# A helical minibinder against the molybdopterin synthase sulfur carrier subunit

A phenylalanine on one of the target's strands lay beneath two leucines and a tyrosine of the starting binder, forming a hydrophobic center within a site that also offered several acidic side chains. The target was the molybdopterin synthase sulfur carrier subunit from Chaetothyriales, and the binder was a 68-residue miniprotein.

Target sequence: MSTTPQAVSASNASQDAKGDAPPQGLSSSTSTTGAADKQGTFTLLLFASASTVANNTDSLTLEAPMTLKQLFEMLEEKFPGMKRKVLRSAAVTVNLEYVDFEVGEDGGVVELDDVQGDGKVWLRAGDEVAVVPPVSSG

Starting binder: SSSKEELIELLTEMLTIVFQAIRAIKRKSEGDDDDDDVEELLKILKDIAKDLLKQLLEAYREMKKQSD

A model of the two together, with the target as the first chain:
């Protein structure tokens, strides 16, 4: 019964979102892939031209875990041109922390900052990732 | 009335400048000269960027809450 009769008679004043996040995560134990801290999602925020190249998408909710490299590959697949037009020059942060990386001419992604000590930048449930490309003149 | 949008744009511009500075300094310091001053400067710039980004995200969320 997920079809809420959304009578718009309510003034849409409150979106405390208490109903949008079902707390039923307990029952997901049938899937045996609990290697990460916890299963869940992380948020990706796309600013300026990053949003434009993403068809005016300014936020995405994505399944954790994944690496920054995997994120960039997924973004290029979903939004062709993302690496060349945005990610080669953009800054990226995870939970407000600058992350060092490079995207080559060939689209190769090198993670130069090491959050977990394994040479990779891991994105976990609850993380907030921001892509901030330079403000360009053209 | 549109002060949130102006703030977001300003913060994005400031962030871009700070991020570009971080990248330029890291490029200059690749010689591994044991430059404690460079590491300190990078830390300061990263802290500034963190604060600016925090403000950017807060302003962005405020703008989203106002989107009727």

The binder's first helix lay against target Ala91, Tyr98, Val132, Pro134 and Val135. Its second covered that phenylalanine, Phe47, and target Leu96. Salt bridges reached target Asp58, Glu97, Asp100 and Glu128.

All structures and outcomes were computed, not measured, each effect coming from a comparison of predicted interfaces. Every candidate was made from, and judged against, the best design so far.

## Lysine 65 to methionine

With lysine 65 changed to methionine, the predicted grip neither tightened nor loosened. Neither side chain made steady contact with the target from this position late in the second helix. The starting design was retained.

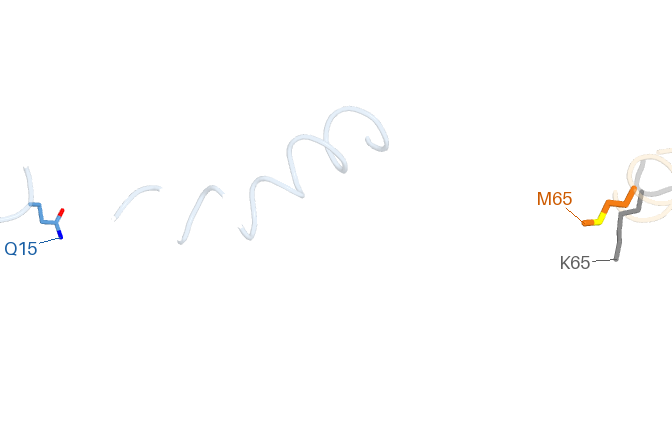
Binder lysine 65 (gray) to methionine (orange), with target Gln15 (blue). The close-ups each come from a single predicted structure, whose polar contacts are dashed; some don't hold up in repeat predictions, and the text doesn't count them.

## Lysine 50 to methionine

The predicted binding outlook for lysine 50 to methionine was strongly negative. Binder Lys50 had rested against target Leu96 and formed a salt bridge with Glu97. Methionine offers a similar reach without the charge, so the missing bridge was a plausible cause, although the candidate could not be placed reliably on the target. It was dropped.

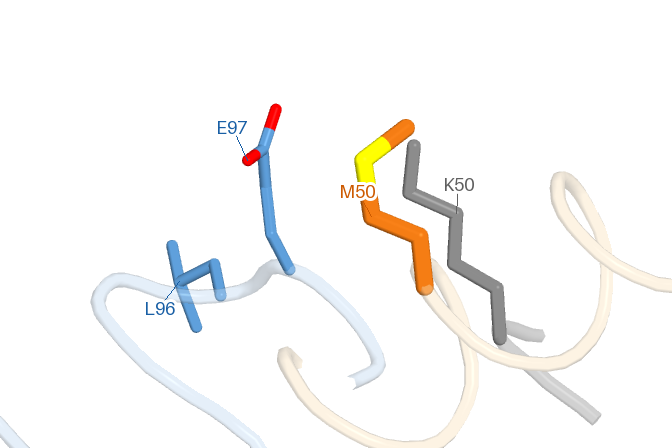
Binder lysine 50 to methionine, with target Leu96 and Glu97.

## Lysine 50 to glycine and arginine 61 to tryptophan

On changing lysine 50 to glycine and arginine 61 to tryptophan, predicted binding suffered. Glycine gave up the contacts with target Leu96 and Glu97. Tryptophan replaced a salt bridge to target Glu128 with a hydrogen bond and leaned on Thr43 and Leu45. Elsewhere, binder Ile22 and Lys26 lost their packing against target Tyr98 and Asp100. The losses probably outweighed anything the new ring supplied, and neither change was kept.

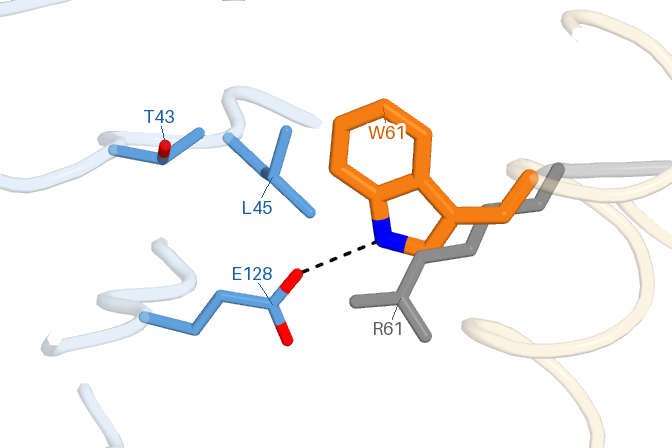
Binder arginine 61 to tryptophan, with target Thr43, Leu45 and Glu128.

## Glycine 31 to alanine and tyrosine 60 to histidine

Modelled binding moved neither up nor down after glycine 31 to alanine and tyrosine 60 to histidine. Binder position 31, in a loop, stayed clear of the target. Histidine kept a ring on target Phe47 but lost the hydrogen bond to Asp58, while binder Leu57 gained target Leu45. That hydrogen bond therefore seemed dispensable here. The pair was not adopted.

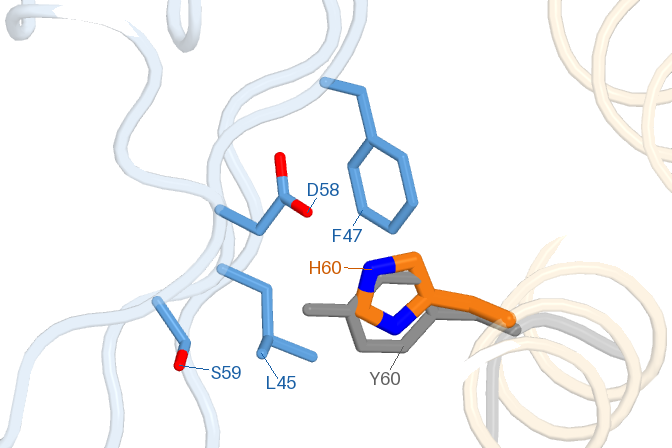
Binder tyrosine 60 to histidine, with target Leu45, Phe47 and Asp58.

## Lysine 54 to arginine and leucine 56 to isoleucine

Lysine 54 to arginine with leucine 56 to isoleucine registered as a predicted regression from the best design so far. The positions still met target Leu96 and Phe47, respectively, so the contacts did not explain the decline. Isoleucine branches close to the backbone and may have suited the helix less well. Both changes were set aside.

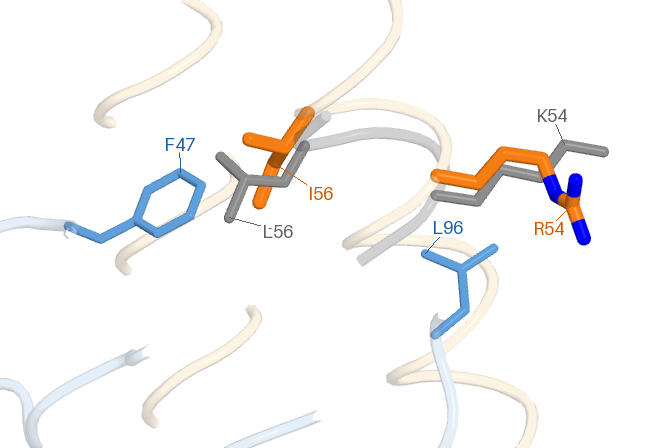
Binder lysine 54 to arginine and leucine 56 to isoleucine, with target Phe47 and Leu96.

## Threonine 12 to isoleucine and lysine 28 to methionine

With threonine 12 changed to isoleucine and lysine 28 to methionine, the predicted grip tightened. Threonine had only grazed target Val132 and Val135, whereas isoleucine settled against Phe47 and Val135. Binder Thr16 gained a hydrogen bond to the target's Val135 backbone, although binder Phe19 lost target Thr93.

Binder position 28 made no steady contact in either form, so the likelier source of the gain was a nonpolar side chain bridging two hydrophobic target residues. Both changes were carried forward.

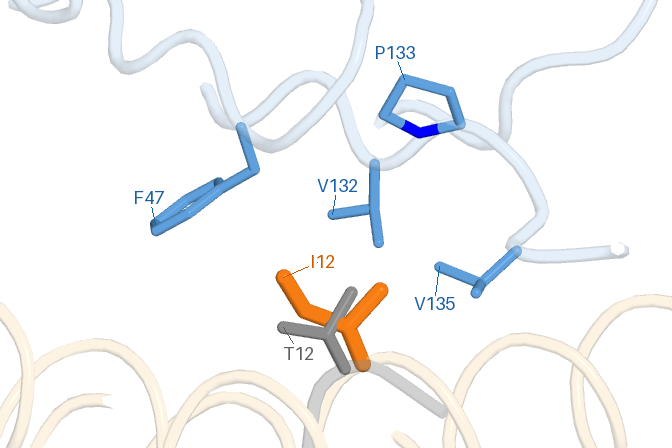
Binder threonine 12 to isoleucine, with target Phe47, Val132 and Val135.

## Phenylalanine 19 to tryptophan and arginine 61 to histidine

The computed outlook for phenylalanine 19 to tryptophan with arginine 61 to histidine was strongly negative. Tryptophan kept target Ala91 and Tyr98 but lost Val132, and histidine reduced the salt bridge with target Glu128 to a hydrogen bond. Binder Ile12 picked up target Val132, but binder Ile22 and Arg23 lost contacts with target Tyr98 and Ala90. Crowding by the larger ring, loss of charge, or both may have been responsible. The candidate was discarded.

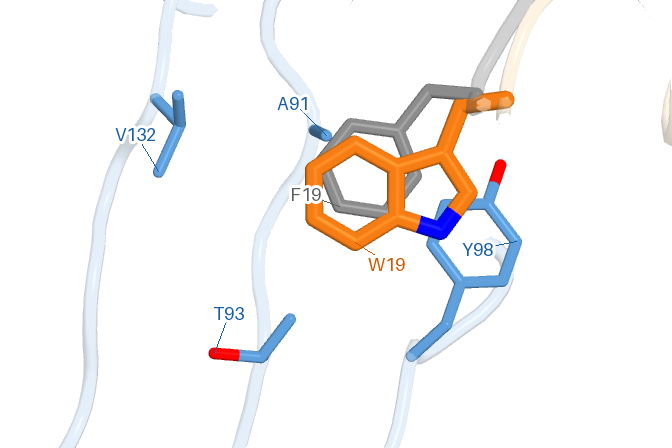
Binder phenylalanine 19 to tryptophan, with target Ala91, Tyr98 and Val132.

## Serine 3 to alanine

As for serine 3 to alanine, predicted binding was essentially unaffected. This position near the binder's amino terminus lay outside the interface, and serine stayed.

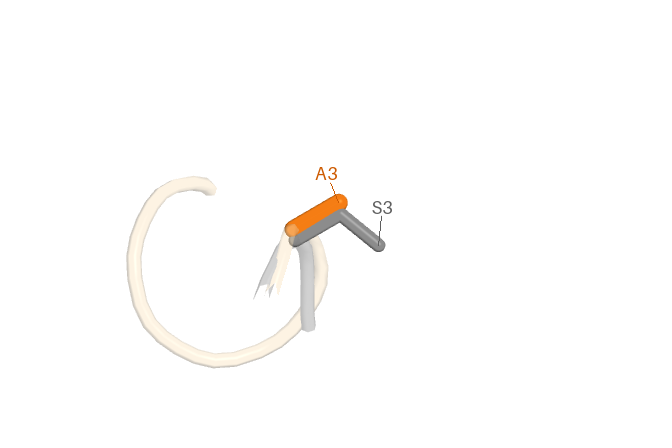
Binder serine 3 to alanine, with no target residue near enough to draw.

## Leucine 57 to serine and tyrosine 60 to histidine

Modelled binding moved downward after leucine 57 to serine and tyrosine 60 to histidine. The small, polar serine lost leucine's hold on target Phe47 and merely brushed Leu45 and Glu128. Histidine preserved the contacts with target Phe47 and Asp58, including the hydrogen bond. Since histidine had been tolerated earlier, serine was the likelier cause. Neither was kept.

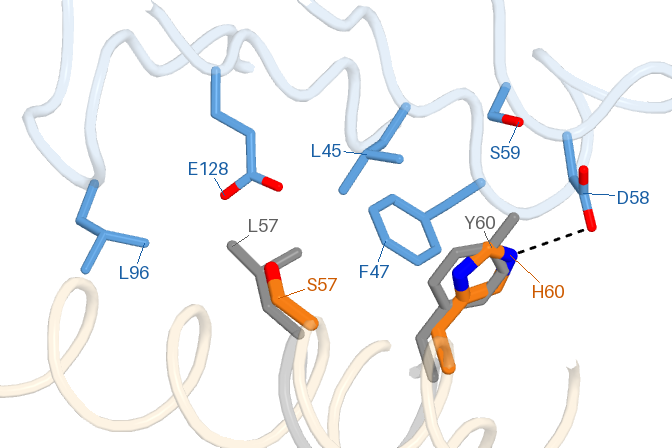
Binder leucine 57 to serine and tyrosine 60 to histidine, with target Leu45, Phe47, Asp58 and Glu128.

## Arginine 61 to tyrosine

Arginine 61 to tyrosine registered as a predicted improvement on the best design so far. Arginine had formed a salt bridge with target Glu128. Tyrosine hydrogen-bonded to the same residue and laid its ring against both Glu128 and Leu45. Adding packing while keeping a polar partner for the carboxylate apparently more than repaid the lost charge. This single change was carried forward.

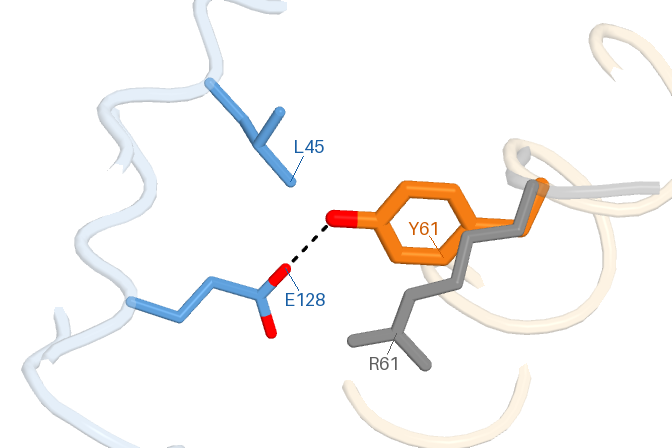
Binder arginine 61 to tyrosine, with target Leu45 and Glu128.

## Leucine 15 to glycine and tyrosine 60 to leucine

With leucine 15 changed to glycine and tyrosine 60 to leucine, the predicted grip loosened greatly. Binder Leu15 had only skimmed target Val132, while binder Tyr60 had engaged target Leu45, Phe47 and Asp58. No trustworthy arrangement of the new complex emerged. Glycine may have destabilized the first helix, or the aromatic ring may have been missed. The pair was dropped.

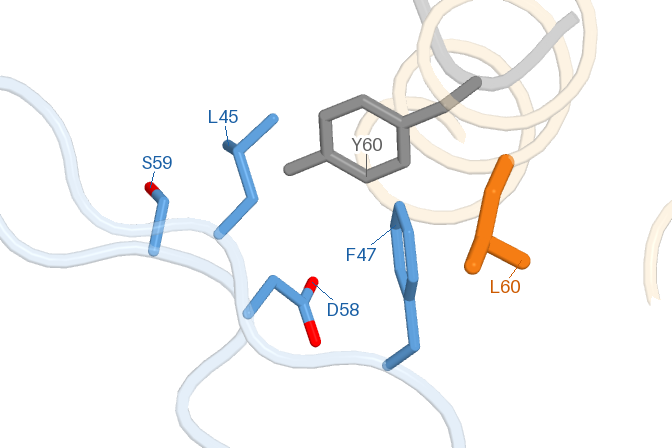
Binder tyrosine 60 to leucine, with target Leu45, Phe47 and Asp58.

## Arginine 23 to proline and tyrosine 60 to glutamine

The predicted outlook for arginine 23 to proline with tyrosine 60 to glutamine was negative. Proline, which tends to disrupt helices, lost arginine's hydrogen bonds to the target backbone at Ser89 and Ala90. Glutamine kept target Phe47 but not Leu45 or Asp58. Binder Glu13 and Tyr61 also parted from target Val135 and Glu128, and new packing by binder Leu53 and Leu57 apparently did not compensate. Either change could have contributed, and neither was retained.

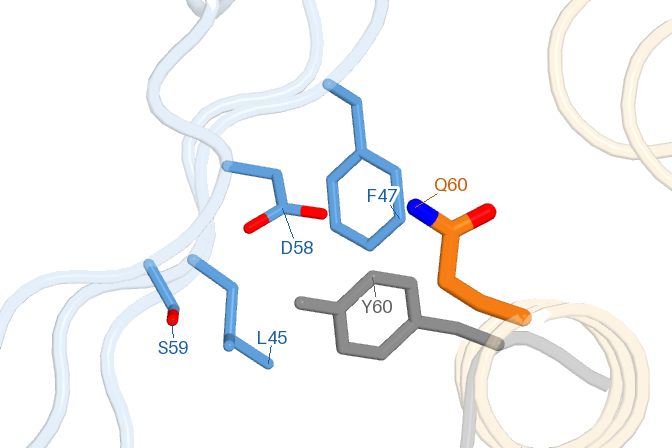
Binder tyrosine 60 to glutamine, with target Leu45, Phe47 and Asp58.

## Lysine 54 to arginine and aspartate 68 to glutamine

On changing lysine 54 to arginine and aspartate 68 to glutamine, predicted binding improved. Lysine had by now only marginal contact with target Leu96, whereas arginine rested against it. Binder position 68 made no steady contact, though removing a negative charge may have suited the acidic site. Arginine 54 had also appeared in an earlier, weaker candidate, so it could not take sole credit. Both changes were carried forward.

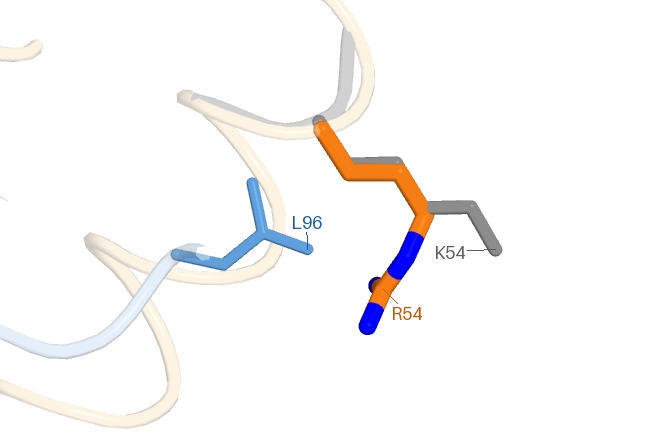
Binder lysine 54 to arginine, with target Leu96.

## Threonine 16 to tryptophan and arginine 23 to tryptophan

Modelled binding moved downward after threonine 16 to tryptophan and arginine 23 to tryptophan. Binder Trp16 spread over target Ser89, Ala90, Ala91, Pro133 and Pro134, and bonded to the backbone of Val132 and Pro133 in place of Val135. Binder Trp23, however, lost arginine's backbone hydrogen bonds, and binder Phe19 lost target Val132. Broader packing apparently could not replace these interactions, and the candidate was set aside.

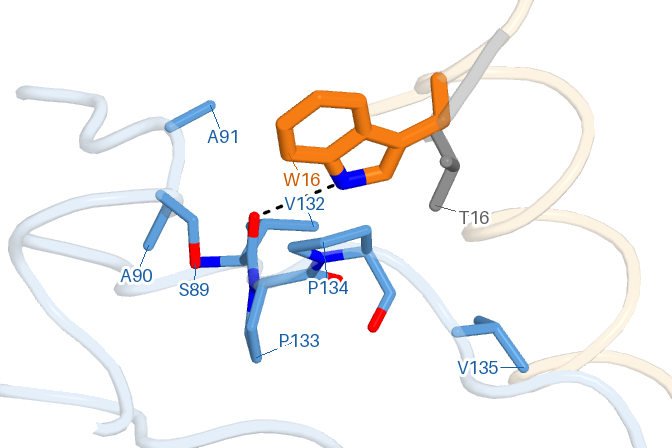
Binder threonine 16 to tryptophan, with target Ser89 to Ala91 and Val132 to Val135.

## Leucine 7 to arginine and leucine 57 to isoleucine

Leucine 7 to arginine with leucine 57 to isoleucine registered no appreciable predicted difference from the best design so far. Binder position 7 stayed off the interface. Isoleucine traded target Phe47 and Leu96 for Leu45 and kept Glu128, against which binder Tyr61 no longer packed. Position 57 thus seemed to tolerate another hydrophobic shape, but the pair was not adopted.

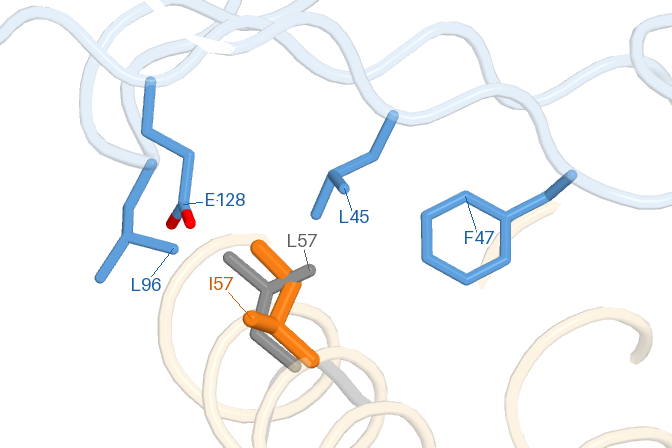
Binder leucine 57 to isoleucine, with target Leu45, Phe47, Leu96 and Glu128.

## Isoleucine 12 to tryptophan and tyrosine 60 to arginine

With isoleucine 12 changed to tryptophan and tyrosine 60 to arginine, the predicted grip loosened. Tryptophan left target Phe47 for Ala48 and the Pro133 backbone. Arginine bonded to the target backbone at Leu46 and Asp58 but lost Leu45. Binder Thr16 also lost its hydrogen bond, and binder Leu57 and Tyr61 slipped off target Leu96 and Leu45. The longer side chains may have disturbed their neighbors' fit. Neither was kept.

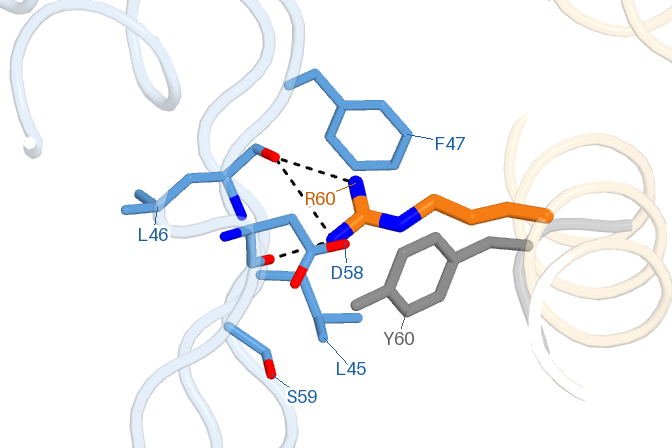
Binder tyrosine 60 to arginine, with target Leu45, Leu46, Phe47 and Asp58.

## Lysine 46 to tryptophan and lysine 64 to arginine

The computed outlook for lysine 46 to tryptophan with lysine 64 to arginine was strongly negative. Tryptophan still met target Tyr98, but arginine, despite its charge, did not preserve the salt bridge to target Asp58. Binder Ala49 gained target Tyr98 as binder Ile22 lost it, and binder Glu13 and Lys50 also lost packing. Both the broken bridge and crowding by tryptophan were plausible causes. The candidate was discarded.

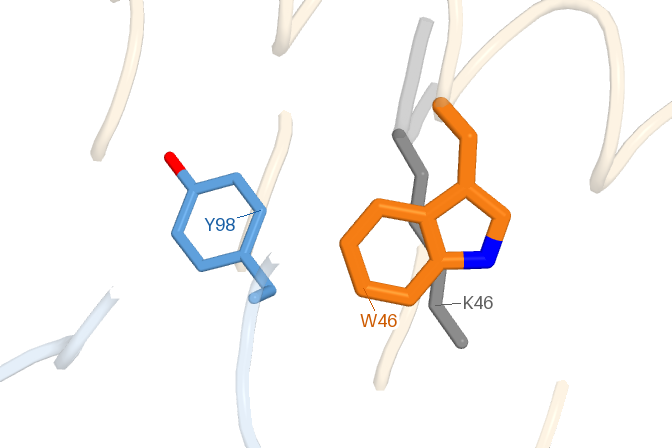
Binder lysine 46 to tryptophan, with target Tyr98.

## The final design

The best design overall combined threonine 12 to isoleucine, lysine 28 to methionine, lysine 54 to arginine, arginine 61 to tyrosine and aspartate 68 to glutamine. It was predicted to bind far better than the start, with a confidently modelled interface.

Final binder: SSSKEELIELLIEMLTIVFQAIRAIKRMSEGDDDDDDVEELLKILKDIAKDLLRQLLEAYYEMKKQSQ

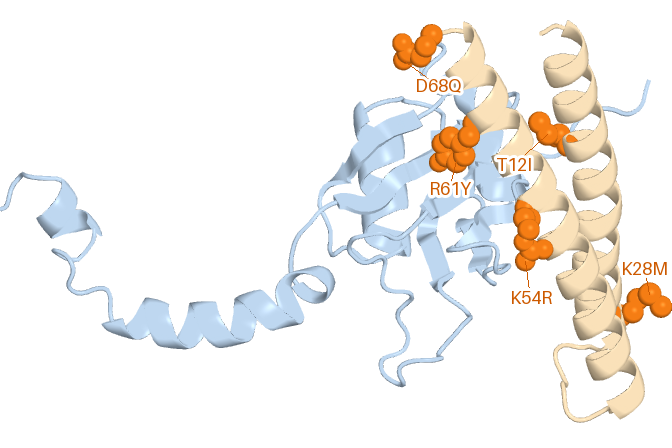
The final complex, with the target pale blue, the binder pale orange and the changed side chains as orange spheres.

## What the target wanted from a binder

The predictions favored hydrophobic cover for target Phe47 from both helices, supplied by binder Ile12, Leu56, Leu57 and Tyr60. Isoleucine appeared tolerable at 57, and histidine at 60. Binder position 61 did best with tyrosine, which combined packing on target Leu45 with a hydrogen bond to Glu128. Binder Phe19 and Ile22 covered target Tyr98, while binder Leu53 and Arg54 covered target Leu96.

Around this core, the favored designs kept binder Lys26, Lys50 and Lys64 paired with target Asp100, Glu97 and Asp58, and used binder Thr16 and Arg23 to hydrogen-bond to the target backbone.

The clearest thing to avoid was losing binder Lys50. Less certainly, because the changes came in pairs, the predictions disfavored tryptophan at binder positions 12, 16, 19, 23 and 46, a small polar residue at 57, nonaromatic residues at 60, and glycine or proline within the helices.